# A nanobody against a Deinococcus NIPSNAP domain

The starting design was a nanobody that lay across a helical face of its target, a NIPSNAP domain-containing protein from an unclassified Deinococcus, and reached onto the neighboring strands. All structures and binding effects here were computed, not measured, and may be mistaken.

Target: MIVVRNIFQLHFGKAKEALPLLKEMAALSPEGSARILADVTGSFYTMVLEITVADMADLETQYRAEVGNPAWSPLYARFTPLVLAGSREIFRIVD

Starting nanobody: DVQLVESGGGSVQAGGSLRLSCAASGRTFGIDLMAWFRQAPGKEREFVVAIVTINGIPSYADSVKGRFTISVDNAKDTVYLQMNSLKPEDTAVYYCAAVRGWFGGSSFRPYWGLGTQVTVSS

Predicted complex (target, then binder):
Amino acid sequence: MIVVRNIFQLHFGKAKEALPLLKEMAALSPEGSARILADVTGSFYTMVLEITVADMADLETQYRAEVGNPAWSPLYARFTPLVLAGSREIFRIVD
Amino acid sequence: DVQLVESGGGSVQAGGSLRLSCAASGRTFGIDLMAWFRQAPGKEREFVVAIVTINGIPSYADSVKGRFTISVDNAKDTVYLQMNSLKPEDTAVYYCAAVRGWFGGSSFRPYWGLGTQVTVSS
């Protein structure tokens, strides 16, 4: 199992607009595979979309399914202009 | 690293048609989404249409459905926006945007063109 963290630094004042879009995008993932995190400390206006999948091949398969969903592109197109900077981190779950 | 050049803007009467083009150049590998936004004077920039370049699936804002059609020519890295049945409310600067997907890197910021003016008179 791997955990993918998409880390978004939002423009100041954009959280109210960004959060609903991020929730709708997370809902396109399989039930229970995604969660949204927000800063409690550290940099303000930080949101994380965290996705759990089996491996890198499954991640690619899930990405291709997401972009094939007609709901994805208008959400993504509206969301990305609200982002100042971003990064992606991928971790293996160690049992 | 990616440059976007819009063309095809101009002035038309209400009910008329225009076709916009957005040509992408530079490091275009990994751009999975292209979109049009528009901004009228004194208003916020608003979403018009997007197309997923790797599968050709478009999505339209409700205000333009049935009147606007987006297409992509991947051989030329160009998207086209056919605008029919134009209304005075469609008057705006139209901006092309390009966004990298999963394999294009981890920057989530779009690339923007400089815009092209569309004016629809009544």

Numbering runs sequentially along each chain, without an antibody scheme. CDR1, CDR2 and part of the framework covered the target's helical surface from Y63 to P81. CDR3 spanned both that surface and the strands carrying target F8 and R88. Each trial altered the template, meaning the best nanobody so far.

## The CDR3 tip and CDR2

Trial 1 made the substitution F103W in CDR3, where phenylalanine had rested against target E60. Predicted affinity was essentially unchanged, and the template stayed. Tryptophan only grazed E60, so the larger ring apparently found nothing more to hold.

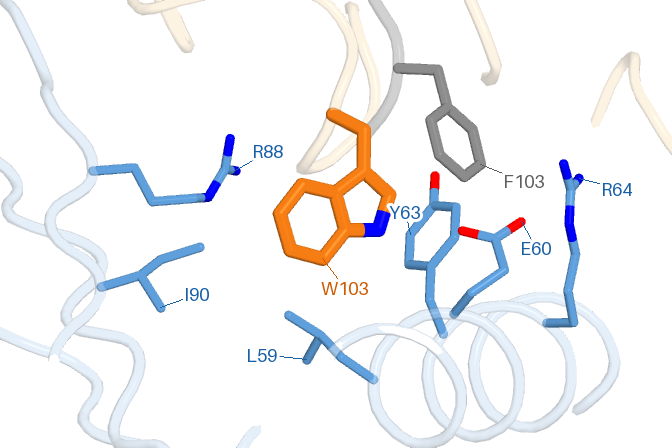
F103W near target E60 and Y63, with the old side chain gray, the new one orange and target residues blue. These views use one predicted model apiece and draw its polar contacts as dashes; a bond that most other predictions lack is treated as absent in the text.

Trial 2, V52R, replaced a CDR2 valine that touched target V67 and W72. Predicted affinity fell. Arginine kept V67 but lost W72, and binder A50 and S59 lost their contacts with target S73. A long, charged side chain probably suited this nonpolar patch poorly.

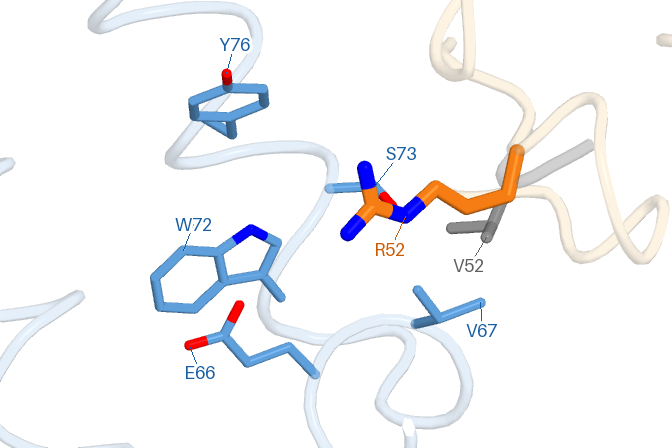
V52R with target V67, W72 and S73.

Trial 3 combined N55S and P58T in CDR2 with S106T in CDR3. N55 had hydrogen-bonded to the backbone of target V67, P58 had no steady partner, and S106 touched target S87. Predicted affinity dropped sharply, and no reliable binding position emerged. Serine may have been too short to replace N55, but the substitutions could not be judged separately.

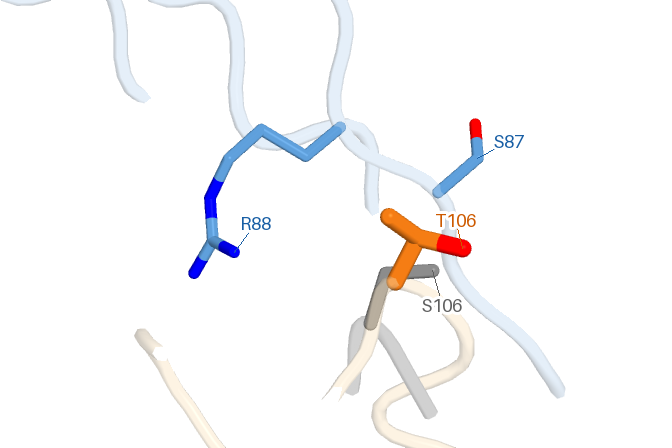
S106T beside target S87 and R88.

In trial 4, W102L replaced the CDR3 tryptophan lying against target L59, Y63, R88 and I90. Predicted affinity rose, and this became the template. Leucine gave up I90 but kept the others, while its backbone gained hydrogen bonds to Y63 and R88. Removing the bulky indole likely let the loop settle closer.

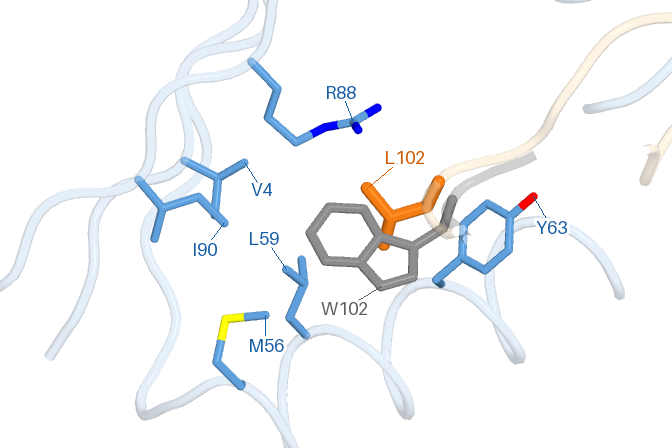
W102L among target L59, Y63, R88 and I90.

Trial 5 brought together V52M, S59Y and L102V. V52 had touched target V67 and W72, S59 had hydrogen-bonded to target S73 and the P70 backbone, and L102 sat against target L59, Y63 and R88. There was a large fall in predicted affinity. The complex could not be modelled with confidence, leaving crowding in CDR2 and a shortened CDR3 contact as possible causes.

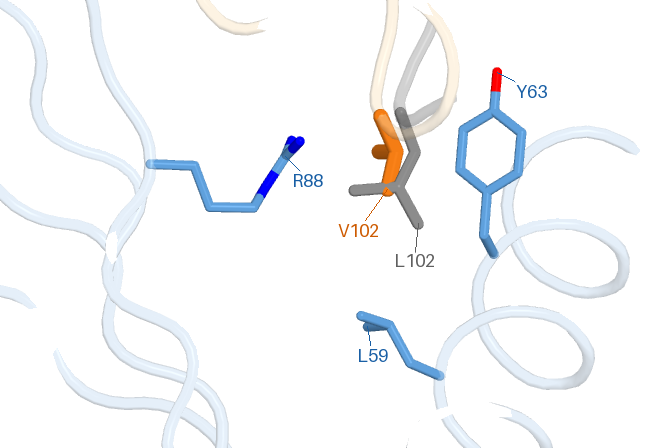
L102V with target L59, Y63 and R88.

## CDR1 and CDR3 around target Y63

Trial 6, D32A, removed a CDR1 aspartate that hydrogen-bonded to target Y63. Predicted affinity fell steeply. Alanine only brushed Y63 and W72, while binder L33 lost target W72 and binder V52 lost target V67. The carboxylate, a good partner for a tyrosine hydroxyl, probably helped position the surrounding loops.

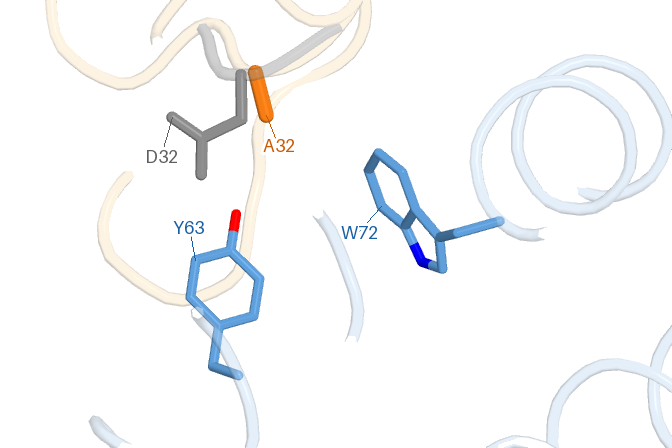
D32A near target Y63 and W72.

Trial 7 tried L102F at the leucine touching target L59, Y63 and R88. Predicted affinity held about level, so leucine stayed. Phenylalanine preserved those contacts and the backbone hydrogen bonds and reached target V4, although binder S106 lost target S87. The site seemed to accept either medium-sized hydrophobic residue.

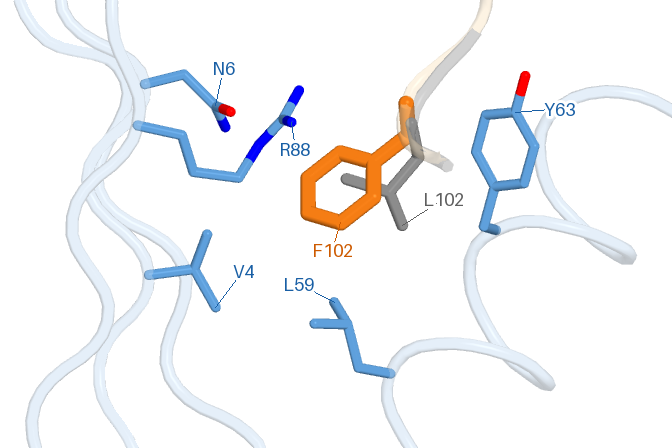
L102F among target V4, L59, Y63 and R88.

Trial 8 joined D32E, L33P and N55V. D32 had bonded to target Y63 and N55 to the target V67 backbone, while L33 lay on target W72, S73, Y76 and A77. Predicted affinity fell a long way, with no dependable docked arrangement. Glutamate's extra length, proline's rigidity or valine's lack of a polar group could each have contributed.

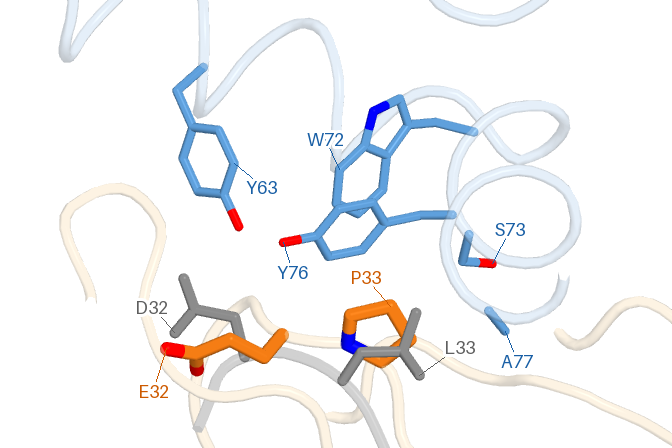
L33P and D32E with target Y63, W72, S73, Y76 and A77.

The substitutions of trial 9 were I54V, L102V and R109P. I54 had touched target V67, L102 met target L59, Y63 and R88, and R109 by now only skimmed target V83 and L84. A large drop in predicted affinity followed, and the nanobody's placement was uncertain. L102V was shared with trial 5 but never tested alone, and proline might also have distorted CDR3.

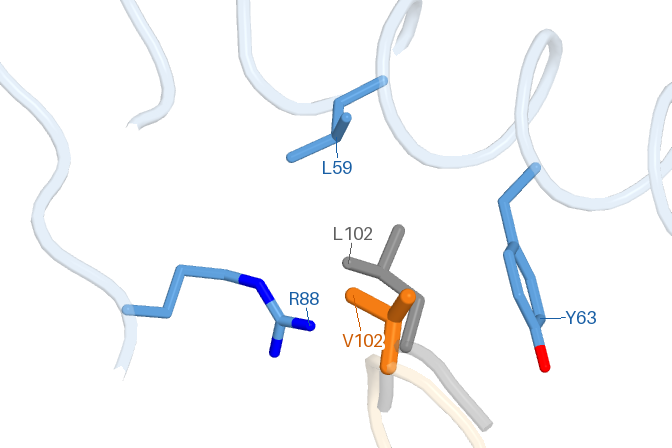
L102V beside target L59, Y63 and R88.

Trial 10 made D32Y, L33Q and F103V, replacing the bond to target Y63, the leucine on the W72 to A77 stretch of target helix, and a ring now touching target E60 and Y63. Predicted affinity fell heavily. No trustworthy complex was obtained. Losing the aspartate was a plausible cause, given trial 6, though the other substitutions may have added to it.

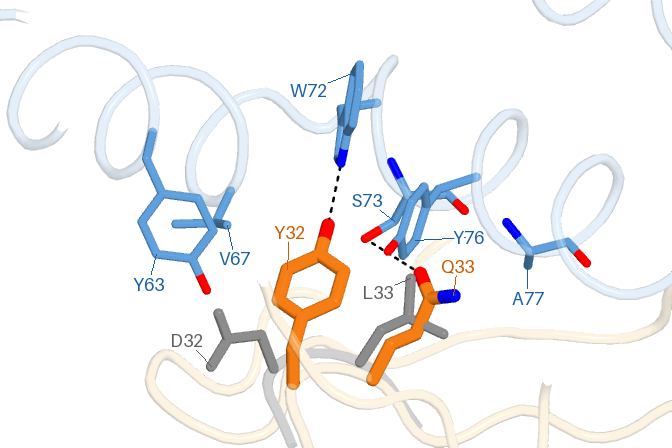
L33Q and D32Y with target Y63, W72, Y76 and A77.

## Along CDR3, from target T80 to E60

Trial 11 combined V99S, F103Y and S107N. V99 had rested on target Y76 and T80, F103 on target E60 and Y63, and S107 had no steady contact. Predicted affinity rose, and the new template carried all three. S99 kept Y76 and hydrogen-bonded to T80, Y103 hydrogen-bonded to E60, and N107 stayed unengaged, while binder F108 lost target N6. The added hydroxyls may explain the gain, but neither was tested alone.

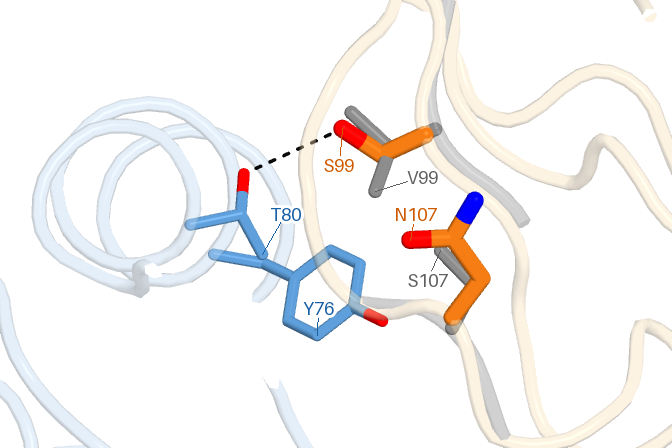
V99S and S107N with target Y76 and T80.

In trial 12, S99K replaced the serine that touched target Y76 and bonded to T80. Predicted affinity plunged, and no binding position could be assigned with confidence. Since both valine and serine had fitted, lysine's length or charge was the likely problem.

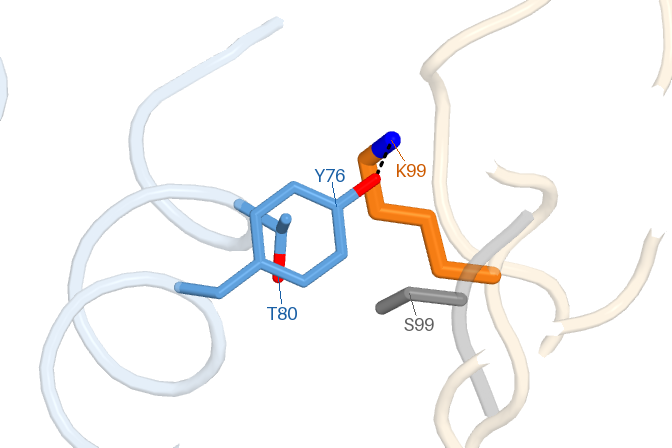
S99K beside target Y76 and T80.

Trial 13 put Y103R in place of the tyrosine bonded to target E60. Predicted affinity declined. Arginine formed a salt bridge with E60 and touched Y63, but also approached the positively charged target R64. Binder L102 shifted toward target F8 and Y76, losing L59, its side-chain contact with R88 and its bond to Y63. Repulsion and rearrangement may have outweighed the salt bridge.

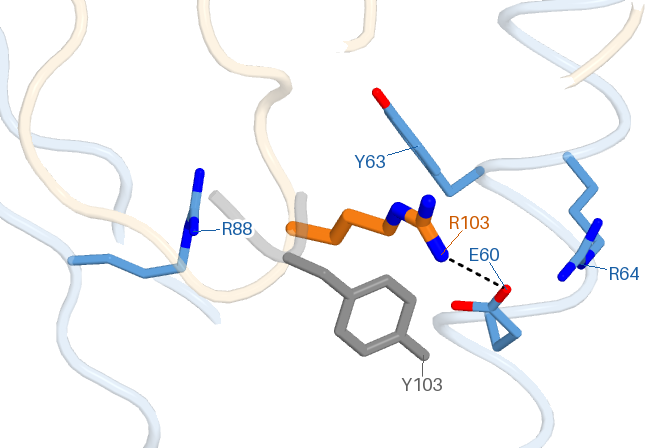
Y103R among target E60, Y63 and R64.

Trial 14 revisited L102F in the current template, where leucine still met target L59, Y63 and R88. Predicted affinity hardly moved, and leucine was retained. Phenylalanine kept the same contacts, and binder Y103 picked up target Y63. Again the ring seemed to fit without offering an advantage.

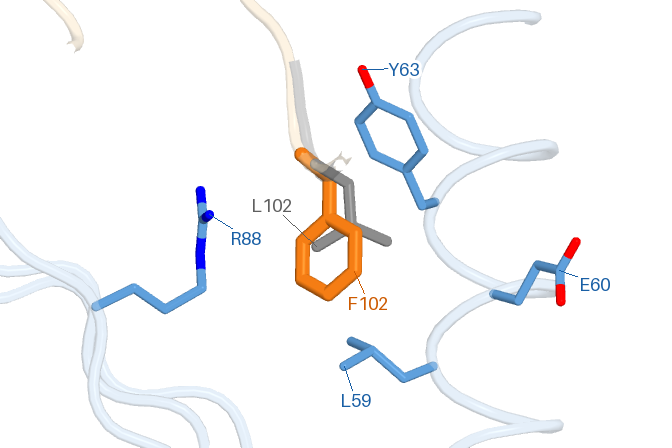
L102F with target L59, E60, Y63 and R88.

## The helical face and the strands

Trial 15, S59K, changed the CDR2 serine that bonded to target S73 and the P70 backbone and touched P74. The fall in predicted affinity was large. Lysine kept only P74, and the distant binder L102 lost several contacts, although binder Y103 gained target Y63. A short hydroxyl side chain probably matched this close approach to the helix better.

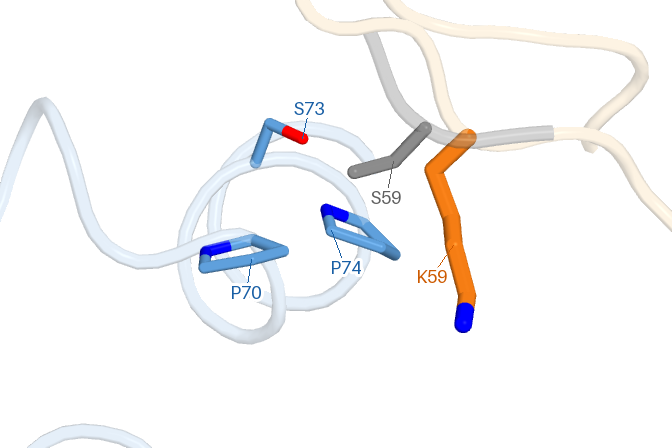
S59K with target P70, S73 and P74.

Trial 16 introduced S106W where serine had touched target S87. Predicted affinity fell sharply, and the model gave no reliable placement. Tryptophan was probably too large for this spot against the strand.

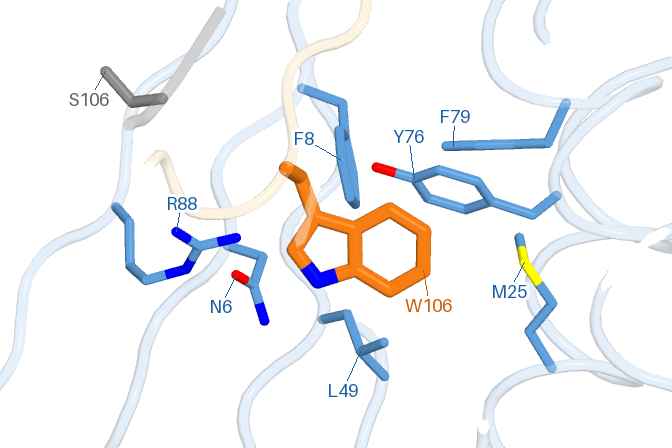
S106W laid onto the earlier design's pose, with target N6, F8, Y76 and R88.

Trial 17 combined D32W, G105D and F108Y. D32 had bonded to target Y63, the G105 backbone had bonded to target R88, and F108 lay over target F8, G86, S87 and R88. Predicted affinity dropped steeply. W32 touched V67, W72 and Y76 instead, and D105 had no steady contact. Y108 bonded to N6 but left S87 and R88, and binder S99 lost its bond to target T80. The new contacts apparently could not offset the lost hydrogen bonds, though no single substitution could be blamed.

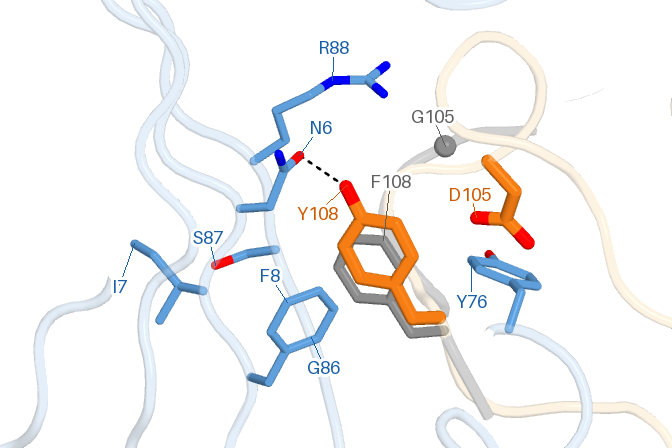
F108Y and G105D with target N6, F8, S87 and R88.

Trial 18 made A50V in CDR2 with G104S and S106T in CDR3. A50 had touched target S73, G104 had no steady partner, and S106 touched target S87. Predicted affinity rose, and all three were kept. V50 spread over S73, P74 and A77, T106 held S87, and S104 remained unengaged. Binder L102 gained target F8 and a backbone bond to Y76, while binder L33 and V52 lost target W72. Better filling by valine was a plausible but unisolated cause. S106T, also present in trial 3, was evidently tolerable here.

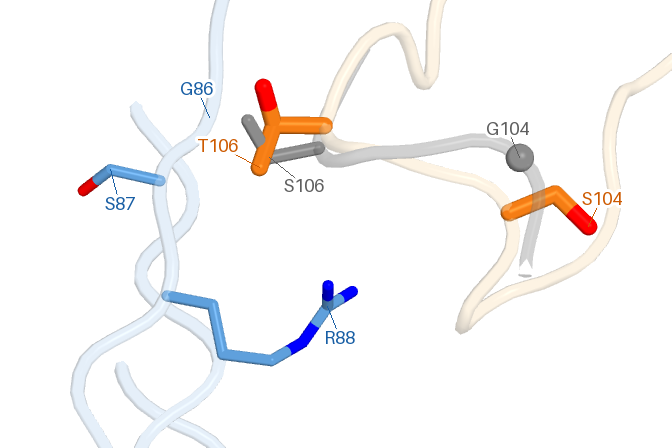
S106T and G104S beside target G86, S87 and R88.

## What the target wants from a binder

The trial 18 design was the best overall, with a confidently modelled interface and predicted affinity far above the start. It carried A50V, V99S, W102L, F103Y, G104S, S106T and S107N.

Final nanobody: DVQLVESGGGSVQAGGSLRLSCAASGRTFGIDLMAWFRQAPGKEREFVVVIVTINGIPSYADSVKGRFTISVDNAKDTVYLQMNSLKPEDTAVYYCAASRGLYSGTNFRPYWGLGTQVTVSS

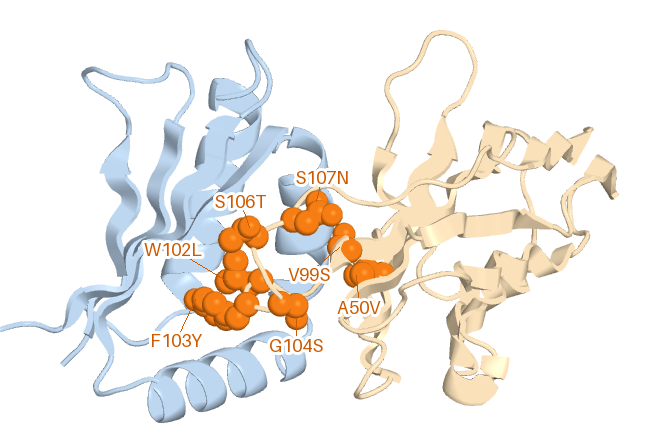
The final complex, with the target pale blue, the binder pale orange and side chains that differ from the start as orange spheres.

On the helical face, the predictions favored short polar side chains with specific partners: binder D32 for target Y63, S59 for the P70 backbone and S99 for T80. Binder N55 also kept its bond to the target V67 backbone, though it was never varied alone. Between these, nonpolar binder L33, F47, V50, I57, P110 and W112 covered the target from G68 to P81.

Toward the strands, the predictions favored leucine or phenylalanine over tryptophan at binder position 102, and an aromatic residue at 103. In the final model, Y103 had moved onto target L59, Y63 and R88 and bonded to N6. Binder G105 bonded to R88 through its backbone, the small T106 met S87, and F108 covered F8.

The predictions argued against giving up D32, placing bulk at binder position 106, or putting long, positively charged side chains at 52, 59, 99 or 103, even where a salt bridge was available.